The target is a DUF982 domain-containing protein.

Target sequence: MNEIIDVKFKMLWNAPVCVAVGGRFTSLVNGPEDAIHFLSVRWPSERGSYYVEAKEKCLAAVSHRATLEAAREAFVMACLEARLIPDDGYVW

Starting binder sequence: SYLEQQIRELEALKSKVSDPKVKEGIQFVISVYEELARVIPNFTQEHSDKFKAMFDEGYRLVEEHSKDEILILTIRLHKVLLASAFNQLLNQ

Structure prediction before any mutation:
Amino acid sequence: MNEIIDVKFKMLWNAPVCVAVGGRFTSLVNGPEDAIHFLSVRWPSERGSYYVEAKEKCLAAVSHRATLEAAREAFVMACLEARLIPDDGYVW
Amino acid sequence: SYLEQQIRELEALKSKVSDPKVKEGIQFVISVYEELARVIPNFTQEHSDKFKAMFDEGYRLVEEHSKDEILILTIRLHKVLLASAFNQLLNQ
């Protein structure tokens, strides 16, 4: 098993999460560190159960206790719950 | 694999649903993941267009026939996941 070495660099998702705050502005959240900042500092007043899970999963991902993919899914769910990803925000 | 994991989770979700139209909707989403797995590495714009239409039909069935907000949010999560996957596959 490869030993985990502490590395001081930003963890990135393969695809960012695009979120809309106030219905007009798009913010790009590029990884679990960005997500923790967004959840802690910029989050709207609505804090549901998926907010709690997202914060915990993103913290776990930064500590290498969860995968980047699991953290991204949890963050997307919190954003959906808080209506930060509009129905047409991922228009194909 | 990641796709197999999504299929397993969607099958579990479908098994908890009694409404046949909602089951049909979830099955459309499962079918998107199954077809996607078959066409990698030869993913094309035609595949993307087909899979988007299949997903949209599945989502419409779930949204129109279910009042389960968590189920609807879970299906919307898959739209975000698939949008990311299609974009990555078309740009490789």

Nothing here was measured in an assay: the structures and all effects on binding are a model's predictions.

## Trial 1: L82F and S84V

On the binder's helix 4, Leu82 rests against target Trp92 and Ser84 hydrogen-bonds to target Arg72. If I introduce L82F and S84V, does binding go down?

Prediction: Yes, it drops sharply. The model cannot place this variant on the target with confidence. Valine lacks serine's hydrogen-bonding hydroxyl, and phenylalanine may crowd Trp92, so either could be responsible. The starting design remains the baseline, the best design so far and the one on which the next trial builds.

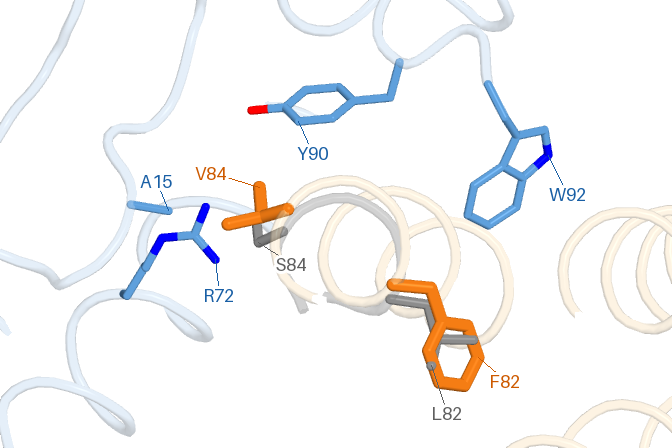
L82F and S84V laid onto the earlier pose, with old side chains gray, new ones orange, and target Ala15, Arg72, Tyr90 and Trp92 blue. The close-ups each come from a single predicted structure, whose polar contacts are dashed; the description keeps to bonds found in a majority of the models.

## Trial 2: E63K

Binder Glu63, on helix 3, has no lasting contact with the target. True or false: E63K strengthens binding.

Prediction: True, binding improves. Lys63 finds no steady partner in this model either, and binder Leu73 loses its contact with target Glu81, so the contacts do not explain the gain. Replacing a negative charge with a positive one may suit the target's acidic side chains from a distance. E63K joins the baseline.

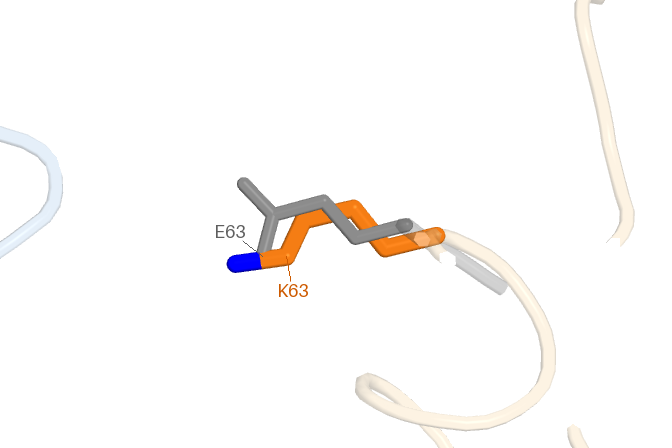
E63K, with no target residue near enough to be drawn.

## Trial 3: Q6F

Binder Gln6, on helix 1, hydrogen-bonds to target Glu73. Does Q6F make a better binder, a worse binder or an equivalent one?

Prediction: A far worse binder. No reliable bound arrangement emerges. The likely reason is that phenylalanine gives up the hydrogen bond and sets a nonpolar ring beside a carboxylate, which prefers water or a polar partner. The baseline keeps Gln6.

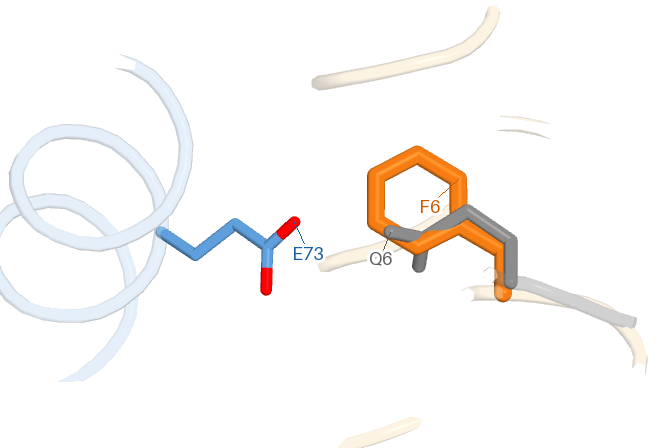
Q6F overlaid on the earlier pose, beside target Glu73.

## Trial 4: S1D and S84I

Binder Ser1 lies in the opening loop without a steady target contact, while Ser84 bonds to target Arg72. Would S1D with S84I hurt the binder's grip?

Prediction: Yes, it would weaken binding greatly. The model is unsure where the variant sits. Isoleucine, like valine, is branched and has no hydroxyl to offer Arg72, which makes S84I the likelier cause, although its effect cannot be separated from that of S1D. Neither is kept.

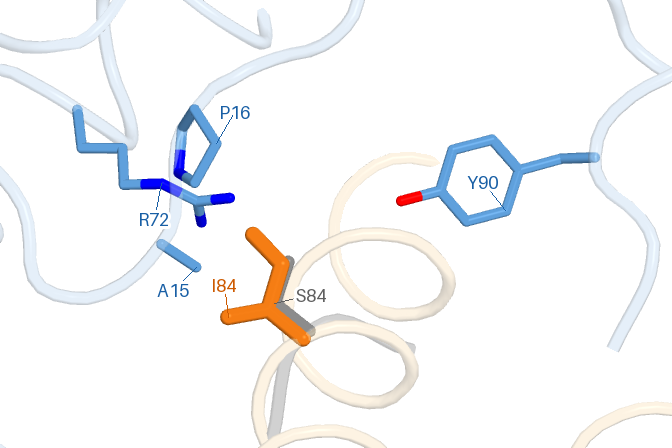
S84I overlaid on the earlier pose, with target Ala15, Pro16, Arg72 and Tyr90.

## Trial 5: K79Y and S84Y

Binder Lys79 lies against target Trp92, on the same helix that presents Ser84 to target Arg72. What do K79Y and S84Y together do to binding?

Prediction: They weaken it. The modelled complex is too uncertain to show new contacts. Tyrosine keeps a hydroxyl at position 84 but holds it much farther from the backbone, probably too far to stand in for serine. The ring at position 79 may also fit poorly. The baseline stands.

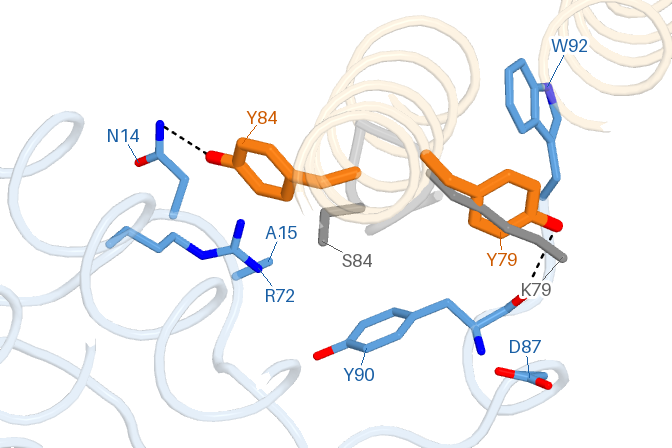
K79Y and S84Y, with target Asn14, Ala15, Arg72, Asp87, Tyr90 and Trp92.

## Trial 6: K79Y and V80L

Binder Lys79 touches target Trp92, and its neighbour Val80 nestles against target Val76 and Ile85. Does the variant with K79Y and V80L bind more tightly than the baseline?

Prediction: No, far less tightly. No dependable placement is found. Leucine is hydrophobic like valine, but it is longer and branches farther out, so its shape may not suit the site. K79Y could equally be responsible, and both substitutions are set aside.

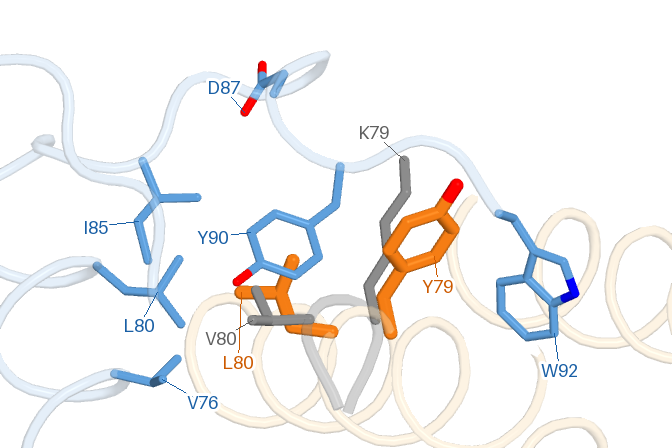
K79Y and V80L, with target Val76, Leu80, Ile85, Asp87, Tyr90 and Trp92.

## Trial 7: L77H

Binder Leu77, on helix 4, presses against Glu73, Val76 and Met77 along a target helix. If I introduce L77H, does binding fall?

Prediction: Yes, steeply. The model no longer settles on a bound position. Histidine's flat, polar ring is probably a poor match for the nonpolar surface of Val76 and Met77, which leucine covers with a branched hydrocarbon chain. Leu77 stays.

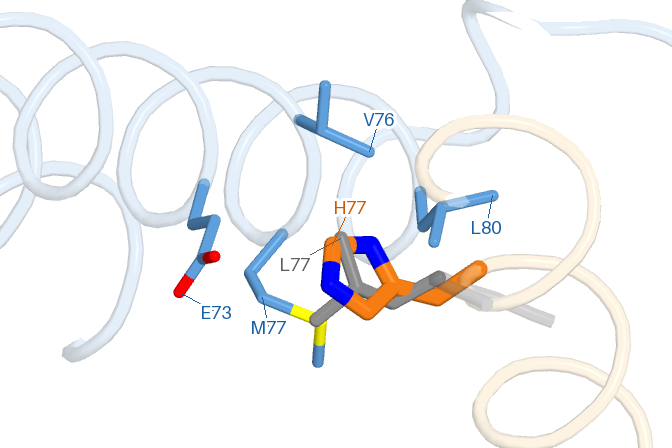
L77H, with target Glu73, Val76, Met77 and Leu80.

## Trial 8: K79L

Binder Lys79 contacts target Trp92 in the baseline. True or false: K79L, made alone, strengthens binding.

Prediction: False; binding gets weaker. Leu79 still touches Trp92. Elsewhere, binder Leu73 regains target Glu81 and binder Tyr2 loses contact with target Glu69, shifts that do not clearly explain the result. Lysine's positive charge may be useful near the tryptophan ring and target Asp87, and neither leucine nor tyrosine supplies it. The baseline retains Lys79.

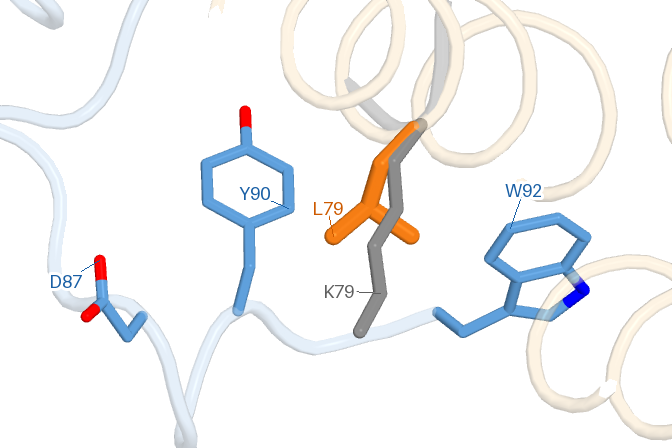
K79L, with target Asp87, Tyr90 and Trp92.

## Trial 9: Q6K

Binder Gln6 offers a neutral amide as the hydrogen-bond partner of target Glu73. Evaluate Q6K: better binder, worse binder or equivalent?

Prediction: A far better binder. Lys6 forms a salt bridge with Glu73. Binder Tyr2 also gains a hydrogen bond to target Glu69, and binder Leu73 touches target Glu81 again. Charge pairing is the likely explanation, since it fits the predicted order at this position: positive lysine, then polar glutamine, then nonpolar phenylalanine. Q6K joins E63K in the baseline.

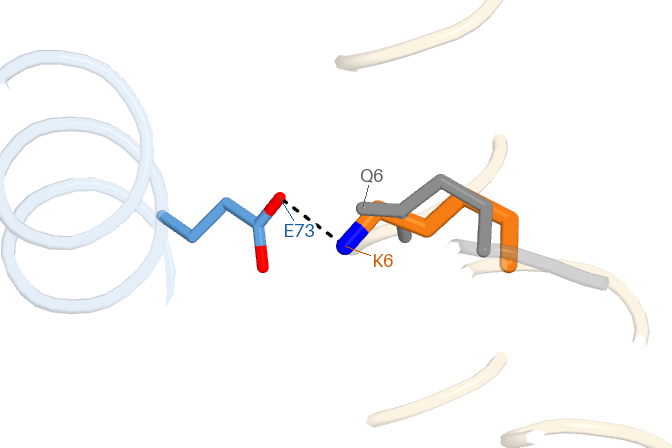
Q6K beside target Glu73.

## Trial 10: L77Y

In the updated baseline, binder Leu77 still sits against target Glu73, Val76 and Met77. Would L77Y hurt the binder's grip?

Prediction: Yes, it would weaken binding severely. The variant cannot be positioned with any certainty. Tyrosine and histidine both bring rigid rings bearing polar atoms, so their shared outcome suggests that this site prefers a compact aliphatic side chain. L77Y is not kept.

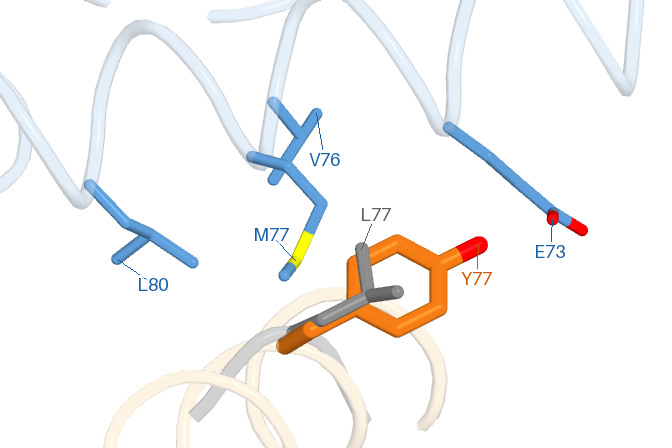
L77Y, with target Glu73, Val76, Met77 and Leu80.

## Trial 11: I70K and V80I

On helix 4, binder Ile70 only grazes target Tyr50, and binder Val80 now rests on target Val76. What do I70K and V80I do to binding?

Prediction: They strengthen it. Lys70 still just brushes Tyr50, whereas Ile80 reaches target Leu80, Ile85 and Tyr90 as well as Val76. Binder Leu73 loses its contacts with target Tyr50 and Met77.

Isoleucine adds a carbon while keeping valine's branch next to the backbone, so it may fill this hydrophobic patch in a way that leucine does not. The contacts point to V80I, but the added charge of I70K could also contribute. Both enter the baseline.

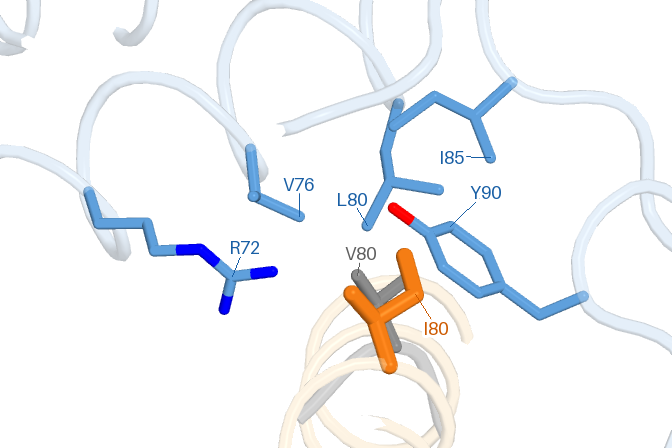
V80I, with target Arg72, Val76, Leu80, Ile85 and Tyr90.

## Trial 12: L73K

Binder Leu73, on helix 4, leans on target Leu80 and Glu81. Does the L73K variant bind more tightly than the baseline?

Prediction: No, much less tightly. Lys73 keeps the contact with Leu80 but forms no salt bridge with Glu81, and it lands near the positive target Arg83. A salt bridge that the baseline now makes between binder Lys63 and target Asp87 also disappears. Repulsion and reduced packing probably both matter, so a new charge has to be judged against all its neighbours. Leu73 stays.

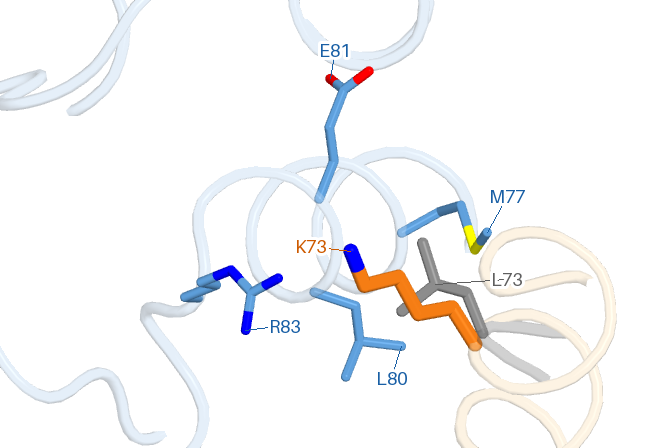
L73K, with target Met77, Leu80, Glu81 and Arg83.

## Trial 13: D56M and S84W

Binder Asp56, on helix 3, hydrogen-bonds to target Trp92, as binder Ser84 does to target Arg72. If I introduce D56M and S84W, does binding go down?

Prediction: Yes, by a wide margin. Both hydrogen bonds give way to packing, with Met56 against Trp92 and Trp84 against target Ala15. Binder Lys79 gains a hydrogen bond to the backbone of target Asp87, but binder Lys63 loses its salt bridge to that residue, and binder Ile80 leaves target Val76. The added bulk may be shifting the interface out of alignment. The pair is dropped.

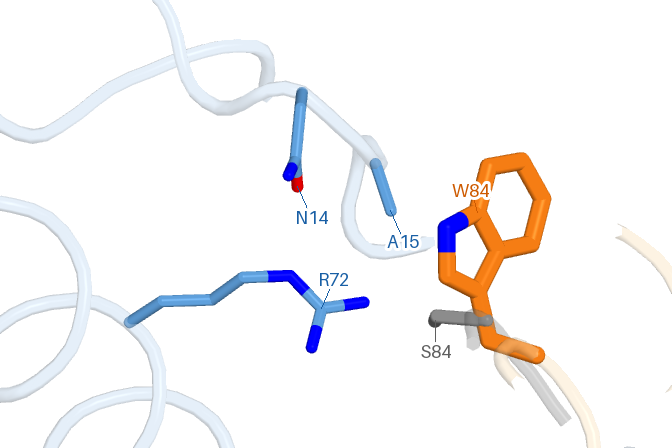
S84W, with target Asn14, Ala15 and Arg72.

## Trial 14: Y2H

Binder Tyr2, in the opening loop, makes only glancing contact with target Glu73 in the current baseline. True or false: Y2H strengthens binding.

Prediction: False; binding is essentially unchanged. His2 lies against target Glu69 and hydrogen-bonds to it, and binder Glu9 is no longer close to the like-charged target Glu73. These changes look helpful, but a bond from a flexible chain end may gain little over a bond to water. The baseline keeps Tyr2.

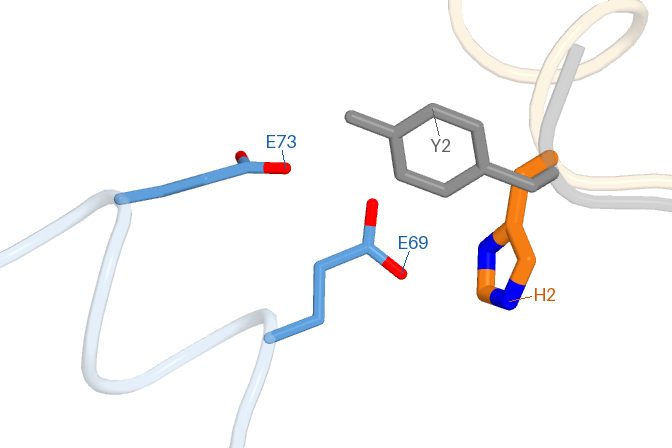
Y2H, with target Glu69 and Glu73.

## Trial 15: R76G

Binder Arg76, on helix 4, lies across target Leu80 and Asp87, forms a salt bridge with Asp87, and hydrogen-bonds to the backbone of target Ile85 and Pro86. Is the R76G variant better, worse or equivalent?

Prediction: A worse binder. Gly76 scarcely reaches target Leu80, and binder Ile80 loses that residue too. The bridge from binder Lys63 to Asp87 breaks, although binder Asp56 and Leu73 gain packing against target Trp92 and Tyr50, respectively. Losing arginine's hold on the target loop is the likely cause, and glycine may also loosen the helix. Arg76 stays.

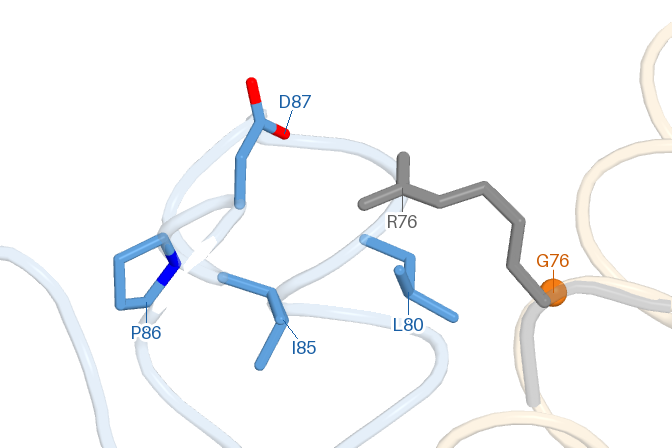
R76G, with target Leu80, Ile85, Pro86 and Asp87.

## Trial 16: D56M

Binder Asp56 makes its hydrogen bond to target Trp92. Would D56M by itself hurt the binder's grip?

Prediction: No, binding should hold steady. Met56 settles against Trp92, and this nonpolar contact apparently makes up for the lost bond. The large predicted drop in trial 13 therefore seems to come from S84W, alone or in combination with D56M. The baseline keeps Asp56.

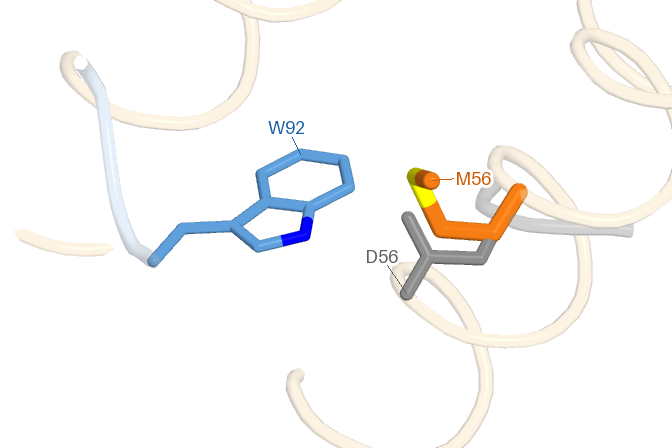
D56M beside target Trp92.

## Trial 17: S18K and Y59L

Binder Ser18 sits in a loop with no regular target partner, while binder Tyr59, on helix 3, touches target Asp87 and hydrogen-bonds to it. What do S18K and Y59L do to binding?

Prediction: Nothing notable; binding holds steady. Neither new side chain makes a lasting target contact, and binder Ile80 loses touch with target Leu80. The tyrosine may be dispensable because binder Lys63 and Arg76 also engage Asp87, though S18K could be masking a loss. Neither substitution is carried forward.

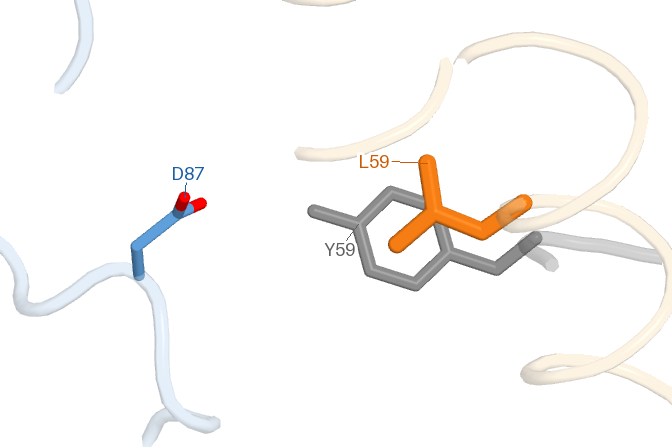
Y59L beside target Asp87.

## What the predictions favor

The best design overall is the baseline from trial 11, which carries Q6K, E63K, I70K and V80I and is predicted to bind far better than the starting design.

Final binder sequence: SYLEQKIRELEALKSKVSDPKVKEGIQFVISVYEELARVIPNFTQEHSDKFKAMFDEGYRLVKEHSKDEKLILTIRLHKILLASAFNQLLNQ

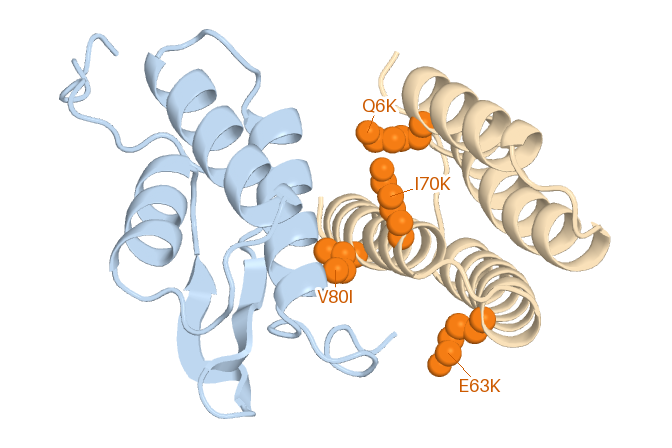
The whole final complex, with the target pale blue, the binder pale orange and the side chains that differ from the start as orange spheres.

The predictions favor an aliphatic core on the binder's helix 4, where Leu73, Leu77 and Ile80 together cover target Val76, Met77, Leu80, Ile85 and Tyr90. Polar rings at binder position 77 fare badly. At position 80, isoleucine appears preferable to leucine, though each is tested only alongside another substitution.

Around this core, they favor positive side chains facing the target's acids: binder Lys6 for target Glu73, and binder Lys63 and Arg76 for target Asp87, with Arg76 also holding the loop's backbone. They disfavor phenylalanine at binder position 6, glycine at 76, and lysine at 73, where it approaches target Arg83.

Target Trp92 is surrounded by binder Lys52, Phe55, Asp56, Lys79, Leu82, Ala83 and Phe86. Here the model prefers lysine to leucine at position 79 and accepts either aspartate or methionine at 56. Elsewhere, binder positions 2 and 59 also seem tolerant. At position 84, the predictions favor a small serine that can hydrogen-bond to target Arg72: it is never changed alone, but every variant with a larger residue there is predicted to bind more weakly.